The target is adenylate kinase from Chromohalobacter salexigens.

Target sequence: MRLILLGAPGAGKGTQAQFICERFDIPQISTGDMLRAAVKEGSELGLKVKEIMNSGGLVSDDIIIALVKERIAQPDCANGFLFDGFPRTIPQADAMKEANVKLDHVLEVAVDDEEIVTRLAGRRVHPGSGRVYHVDYNPPKEEGKDDVTGEALIQRDDDREATVRNRLSVYHEQTEPLVQYYREWAQQDPQTAPAYHRVEGTGSVEAIRQQVLTALEG

Starting nanobody, numbered sequentially along the chain: QGQLVESGGGLVQPGGSLRLSCADAGDTLGDYSHAWYRQAPGKERELVARINLLGDTNYADFVKGRFTISRDNAKSTLYLQMNSLKPEDTAMYYCARSGGYGSGESDFTYWGQGTRVTVSA

Predicted starting complex, target first:
Amino acid sequence: MRLILLGAPGAGKGTQAQFICERFDIPQISTGDMLRAAVKEGSELGLKVKEIMNSGGLVSDDIIIALVKERIAQPDCANGFLFDGFPRTIPQADAMKEANVKLDHVLEVAVDDEEIVTRLAGRRVHPGSGRVYHVDYNPPKEEGKDDVTGEALIQRDDDREATVRNRLSVYHEQTEPLVQYYREWAQQDPQTAPAYHRVEGTGSVEAIRQQVLTALEG
Amino acid sequence: QGQLVESGGGLVQPGGSLRLSCADAGDTLGDYSHAWYRQAPGKERELVARINLLGDTNYADFVKGRFTISRDNAKSTLYLQMNSLKPEDTAMYYCARSGGYGSGESDFTYWGQGTRVTVSA
Repeated sequence: MRLILLGAPGAGKGTQAQFICERFDIPQISTGDMLRAAVKEGSELGLKVKEIMNSGGLVSDDIIIALVKERIAQPDCANGFLFDGFPRTIPQADAMKEANVKLDHVLEVAVDDEEIVTRLAGRRVHPGSGRVYHVDYNPPKEEGKDDVTGEALIQRDDDREATVRNRLSVYHEQTEPLVQYYREWAQQDPQTAPAYHRVEGTGSVEAIRQQVLTALEG
Repeated sequence: QGQLVESGGGLVQPGGSLRLSCADAGDTLGDYSHAWYRQAPGKERELVARINLLGDTNYADFVKGRFTISRDNAKSTLYLQMNSLKPEDTAMYYCARSGGYGSGESDFTYWGQGTRVTVSA
């Protein structure tokens, strides 16, 4: 089970990543941890990465792919792996493909932008307890007040509609091209491409989990 | 990849201290490089401190040991501890996160709105 996980902020990606890794006995590969391990080992590539990063330079795609191939060859990847946050760019995705880094699935946890806006912009929090309400989906008994204490609820600054829409705009600029890349590959060359799956990130965690299982096991 | 939100700015006397915070709604701080930049009125934006994805830190010469960059991955938060503040530290302070595997200014594609620091007698 070798897969890439994609999704916008607020889509519930992290919860599904943990479930998938536990279900299929695969590691979630953090590119940061991979790079730090290479530096710690003192390999030629690891020392080169350290020098480049400390000078404020850019680590080339060739170096990144070489380290990825070393990482996925480790025994804990015998059943596969999950990438989250890699590849980050189309050139990196091309480099993975050309290096024959095999993938079985690309999984997008998708939520419409307007649904993400509704979820986050309607969220209200009681600061003292962390209790969470939603103006439409889980309203407090009295508007603007915590059910237990009667104290004021707040809207987090990063939940404001304009802020949420800006975060979504960044996601669409940076990550959505990768969604198109893998979707188009699967359409054009299904014999070599990973299977592309879009799972609706709407509903309960359990409902989303069942969609994930259906996609990956079906 | 979430939006960055700074806080902790304010008015402080020379010699005072402030701790700036930057909430990064992204899931894994350790997969990115982070930095604090500042911009004083009429000046260009300049690096204050950075922490690359390897965990190595870098400080501008004007910091001279007064500031410390750190991050707490469990809280998804970047910090700048600012001690021995001077009037010339008065500026808008921005946090930034990399998009790729670099740590130069052109590699920082995600920026906060900034928090103001004013150091005056």

Every structure and binding change here is computed, and none is measured in a lab.

## Variant 1: CDR2 and CDR3

Per the model, binding after L54E+D56N+Y110Q moves sharply downward from the starting design, our running best. Binder Leu54 normally nestles against target Leu35, Val39 and Met53, binder Asp56 pairs with target Lys50, and binder Tyr110 rests on target Gln174. The variant cannot be placed reliably, but putting charge on a greasy patch while removing a salt bridge is plausibly costly.

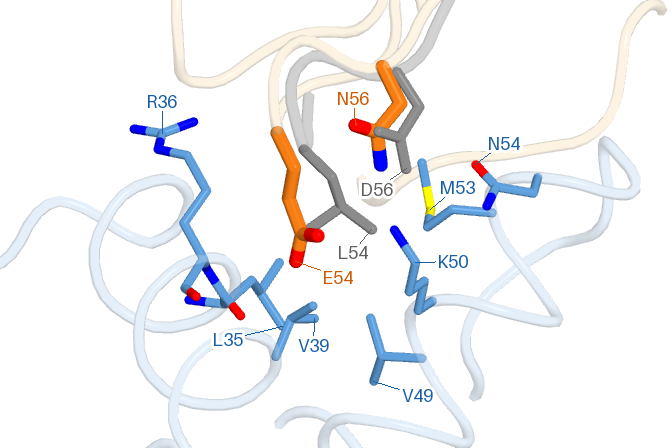
L54E+D56N is laid onto the earlier pose near target Leu35, Val39 and Lys50, with old side chains gray, new ones orange and target residues blue. These views use one predicted model apiece and draw its polar contacts as dashes; the text counts only contacts that most of the models share.

## Variant 2: Aliphatic side chains

In the prediction, L53I+D56L+S103L appears to compromise binding. Isoleucine moves the branch point of binder Leu53, which fits against target Leu35 and Met53. The new leucines cannot reproduce binder Asp56's salt bridge or binder Ser103's hydrogen bond to the target Met53 backbone. Without a trustworthy structure, any of these could be responsible.

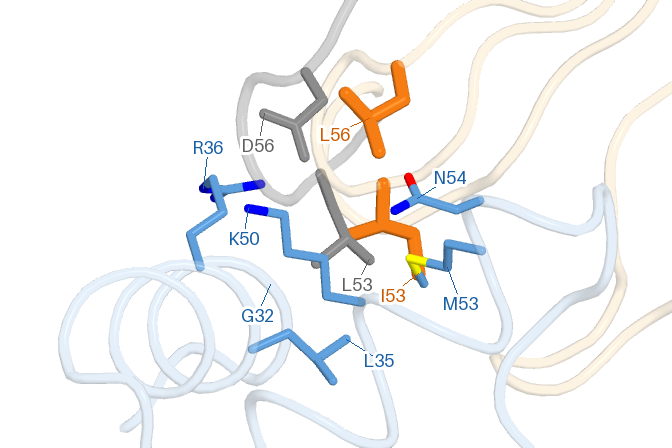
L53I+D56L appears beside target Leu35, Lys50 and Met53.

## Variant 3: Across the three loops

As for Y32A+N58D+S103T, the binder is predicted to hold the target much more loosely. Its placement is uncertain, but alanine removes the binder Tyr32 ring that lies against target Arg88, and aromatic rings make good partners for arginine. The other edits alter binder Asn58, which only grazes target Asn54, and add a methyl group to binder Ser103.

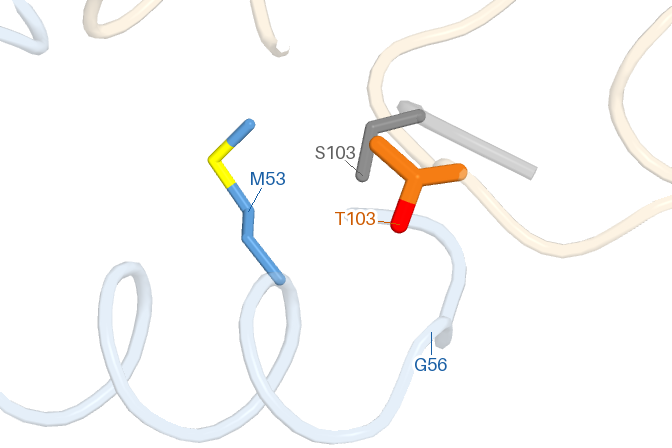
S103T is shown with target Met53 and Gly56.

## Variant 4: CDR1 and CDR3

With D27V+T28N+E105D, predicted affinity rises, and this becomes the running best. None of the original residues touches the target steadily, and of the new ones only binder Asn28 brushes target Ser30.

Elsewhere, binder Tyr101 gains hydrogen bonds to target Val59 and Arg88, while binder Asn52 and Ser103 lose theirs to target Asn54 and Met53. The loops may settle differently, though we cannot credit any single edit.

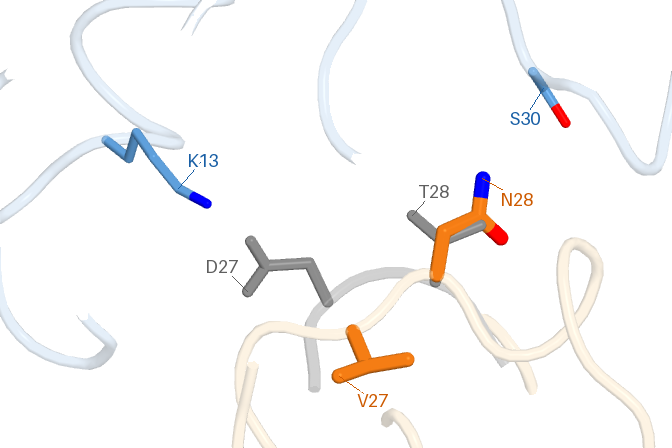
D27V+T28N is shown near target Lys13 and Ser30.

## Variant 5: Aromatic side chains

Relative to the new running best, modelled binding after L29F+S103F+F108Y moves steeply downward. Binder Leu29 and Phe108 have no stable target partners beforehand, and binder Ser103 only skims target Met53, Gly56 and Gly57. No dependable complex emerges, and these sparse contacts do not explain the loss.

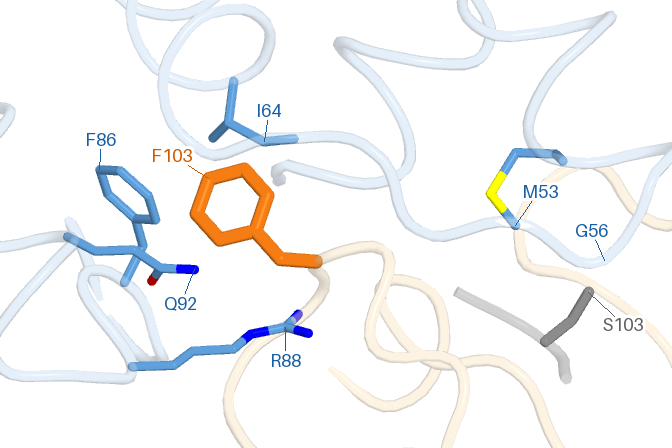
S103F is overlaid on the earlier pose near target Met53, Gly56 and Arg88.

## Variant 6: CDR1 and CDR2

By the calculation, D31E+L54V+D56Y appears to compromise binding severely. In the running best, binder Asp31 hydrogen-bonds to target Ser30 and the backbone of target Thr31 and Gly32. Glutamate keeps the charge but may overreach these partners. Valine also shortens binder Leu54, and tyrosine gives up the salt bridge to target Lys50. The variant's geometry is too uncertain to separate these effects.

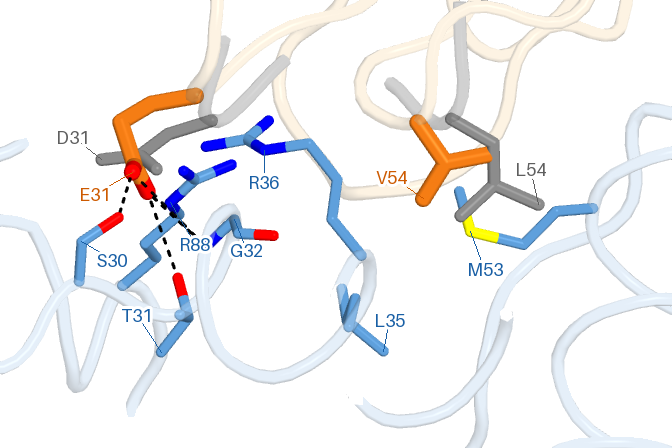
D31E+L54V appears with target Ser30, Thr31, Gly32 and Leu35.

## Variant 7: Within CDR3

Turning to G99S+S103F+D107A, we get a looser predicted grip on the target. Binder Phe103 now lies on target Gly56 and shares a backbone hydrogen bond with target Gly57. Binder Ala107 meets target Leu58, while binder Ser99 makes only glancing contacts.

However, binder Gly100 loses its backbone bond to target Arg88, and binder Asn52 and Leu54 come away from target Met53 and Leu35, respectively. Replacing a flexible glycine may distort the loop, so that the new contacts come at the expense of established ones.

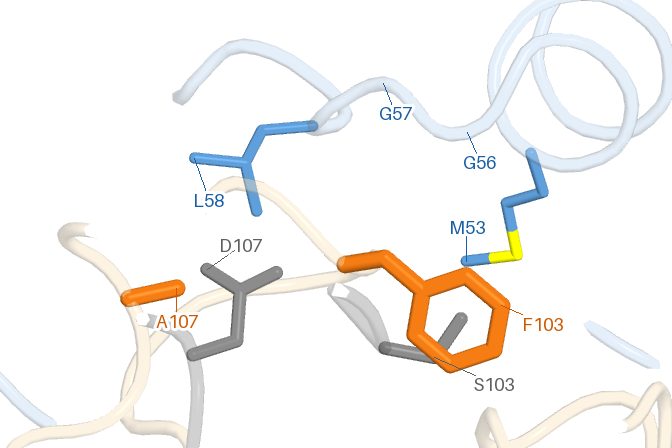
S103F+D107A is drawn beside target Gly56, Gly57 and Leu58.

## Variant 8: Positions 52, 54 and 104

With N52M+L54E+G104T, computed affinity falls a long way. Binder Asn52 ordinarily leans on target Met53, and glutamate again replaces binder Leu54 at a largely hydrophobic patch. Binder Gly104 bonds backbone to backbone with target Gly56, a close approach that branched threonine may hinder. The model offers no convincing arrangement to check this against.

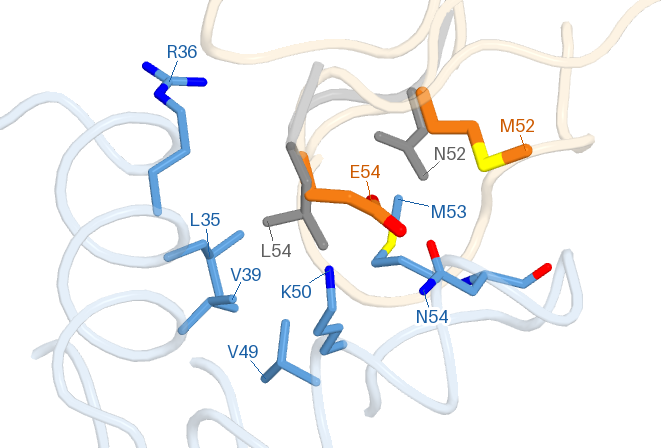
N52M+L54E is superimposed on the earlier pose near target Leu35, Val39 and Met53.

## Variant 9: A glycine and two tyrosines

Per the model, G30E+Y32R+Y101F sends binding far downward. Phenylalanine lacks the hydroxyl of binder Tyr101, which hydrogen-bonds to target Thr31 and Arg88. Binder Arg32 could repel that same Arg88, and replacing binder Gly30 may strain its backbone bond to target Arg36. These are inferences, since the variant finds no clear position.

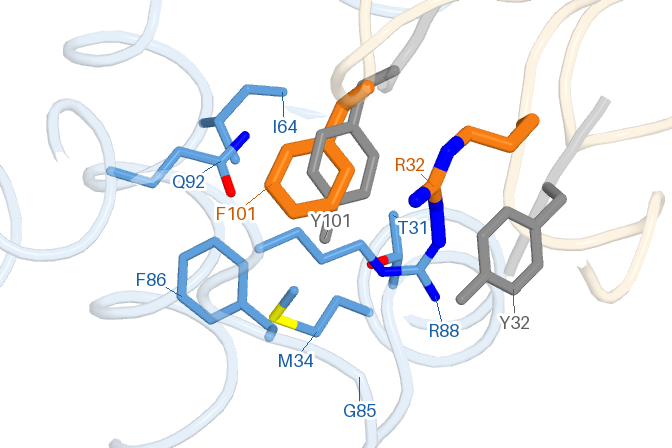
Y32R+Y101F is shown among target Thr31, Phe86 and Arg88.

## Variant 10: Positions 31, 54 and 101

In the prediction, D31Q+L54W+Y101L appears to weaken binding greatly. The binder Tyr101 ring normally sits among target Leu35, Val59 and Ile64, and leucine offers neither its flat shape nor its hydroxyl. Binder position 31 also loses its charge, and position 54 becomes much bulkier. All could matter, but the complex is poorly defined.

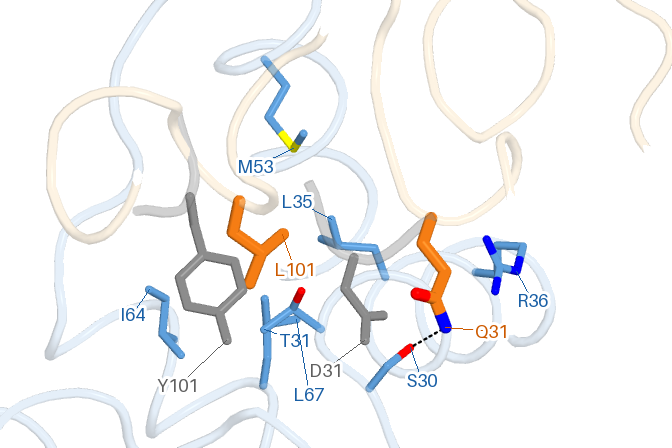
D31Q+Y101L appears near target Ser30, Thr31, Leu35 and Ile64.

## Variant 11: Positions 31, 54 and 99

As for D31K+L54V+G99H, the binder is expected to attach far more loosely. Lysine cannot accept hydrogen bonds from the target Thr31 and Gly32 backbone as binder Asp31 does. Valine has less reach than binder Leu54, and histidine may crowd target Arg88. Charge reversal is a reasonable suspect, though no reliable structure confirms it.

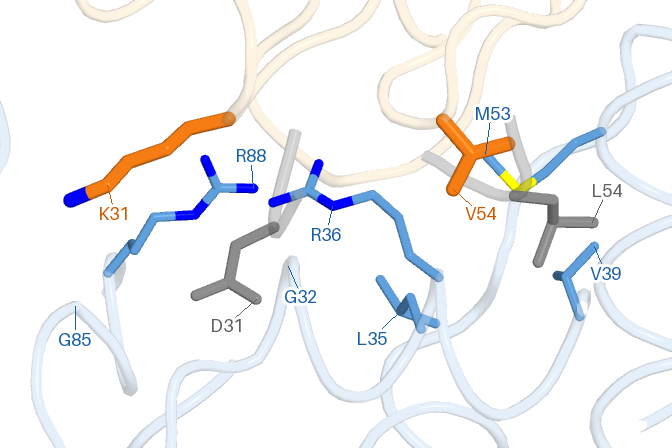
D31K+L54V is drawn with target Gly32, Leu35, Val39 and Arg88.

## Variant 12: Two reversions and a ring

With V27D+N28T+L53F, modelled affinity falls sharply. Binder Phe53 still meets target Leu35 and Met53 but loses the backbone bond to target Arg36, and the restored binder Asp27 and Thr28 make only faint contacts.

The whole binder shifts. Its framework gains hydrogen bonds to target Asn166, Arg167 and Gln174, while binder Asp31 loses those to target Ser30, Gly32 and Arg88. This suggests that the Asp31 network is worth more than the new bonds.

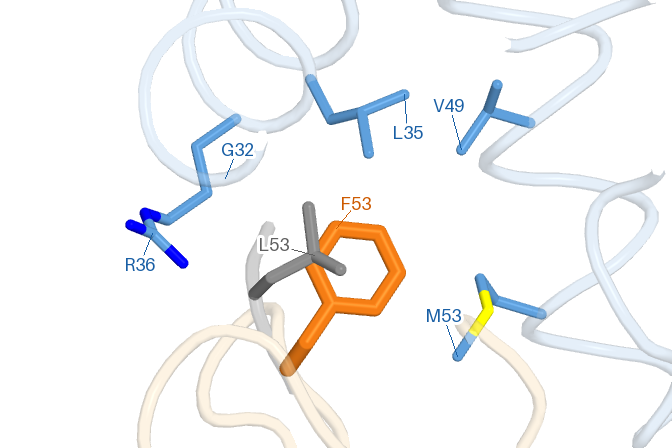
L53F is shown against target Leu35, Arg36 and Met53.

## Variant 13: Smaller polar side chains

After Y32S+D56S+Y101D, predicted binding moves far below the running best. The binder gives up rings that lie against target Arg88, along with its salt bridge to target Lys50. No firm placement results. Although binder Asp101 might attract the arginine, it probably suits the hydrophobic surroundings of target Val59 and Ile64 poorly.

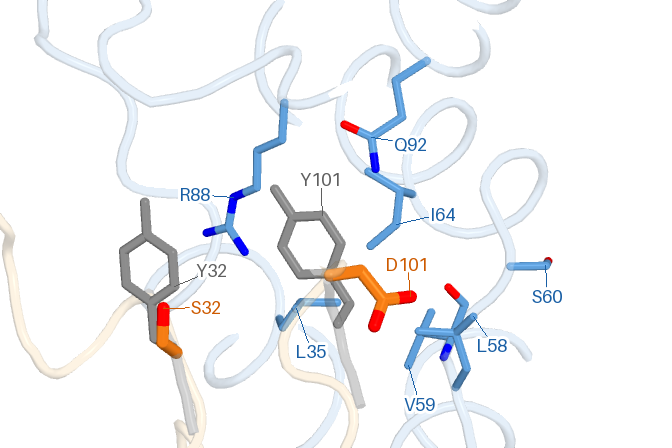
Y32S+Y101D is laid over the earlier pose near target Val59, Ile64 and Arg88.

## Variant 14: Rings in CDR3

By the calculation, S98F+S103F+F108Y appears to boost binding, giving a new running best. Binder Phe103 covers target Gly56, whose lack of a side chain leaves room for a ring, and bonds through its backbone to target Gly57. Binder Tyr108 now reaches target Thr89 and Pro91, while binder Phe98 just grazes target Arg88.

Binder Gly99 gains a backbone bond to target Gln92, and binder Tyr101 gains contact with target Phe86, although its hydrogen bond to target Arg88 and some packing elsewhere disappear. Variant 5 shares S103F+F108Y, so the difference lies in adding Phe98, keeping Leu29, or both.

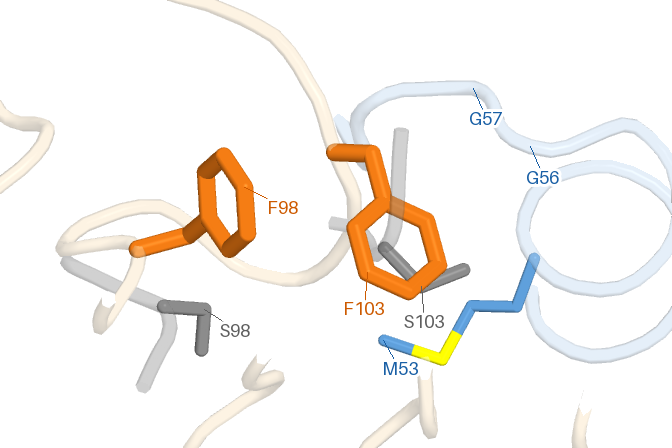
S98F+S103F is shown with target Met53, Gly56 and Gly57.

## Variant 15: Positions 29, 34 and 106

Turning to L29F+H34Y+S106E, we get tighter predicted binding, and these edits are kept. None of these positions contacts the target steadily, before or after. Instead, binder Asn28 gains a hydrogen bond to the target Asp84 backbone, and binder Asp56 settles against target Asn54, suggesting an indirect effect on loop shape. Notice that every edit from variant 5 is now present, so their effect evidently depends on the surrounding sequence.

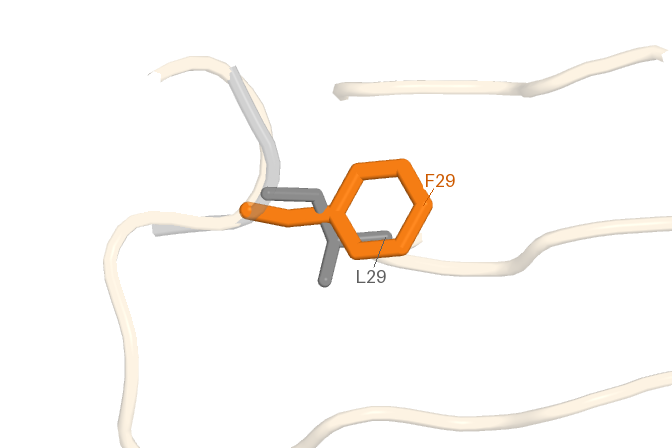
L29F is shown with no target residue close enough to draw.

## What this target wants

The overall best design carries D27V+T28N+E105D, S98F+S103F+F108Y and L29F+H34Y+S106E. It is predicted to bind far better than the start, with a confidently modelled interface.

Final sequence: QGQLVESGGGLVQPGGSLRLSCADAGVNFGDYSYAWYRQAPGKERELVARINLLGDTNYADFVKGRFTISRDNAKSTLYLQMNSLKPEDTAMYYCARFGGYGFGDEDYTYWGQGTRVTVSA

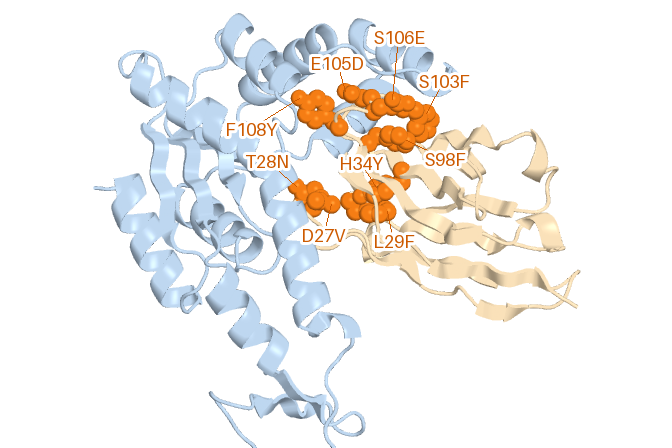
The final complex shows the target in pale blue and the binder in pale orange, with side chains that differ from the start as orange spheres.

The predictions favor preserving the binder's core. That means a short acidic Asp31 for target Ser30 and Gly32, an aromatic Tyr32 for target Arg88, and leucines at 53 and 54 for the patch around target Leu35, Val39 and Met53. Binder Tyr101 supplies a ring for target Val59, Ile64 and Phe86, plus a hydroxyl for target Thr31. Binder Asp56 also stays, although its salt bridge is absent from the final model.

Around that core, the predictions favor rings at binder positions 103 and 108, in the company of Phe98, and glycines at 30, 99 and 100, where the backbone bonds to the target. They disfavor variants that resize core side chains, put charge at 54 or 101, or replace Asp31. Because the edits come in groups, these preferences remain inferences, but every predicted gain comes from editing positions that had little or no target contact.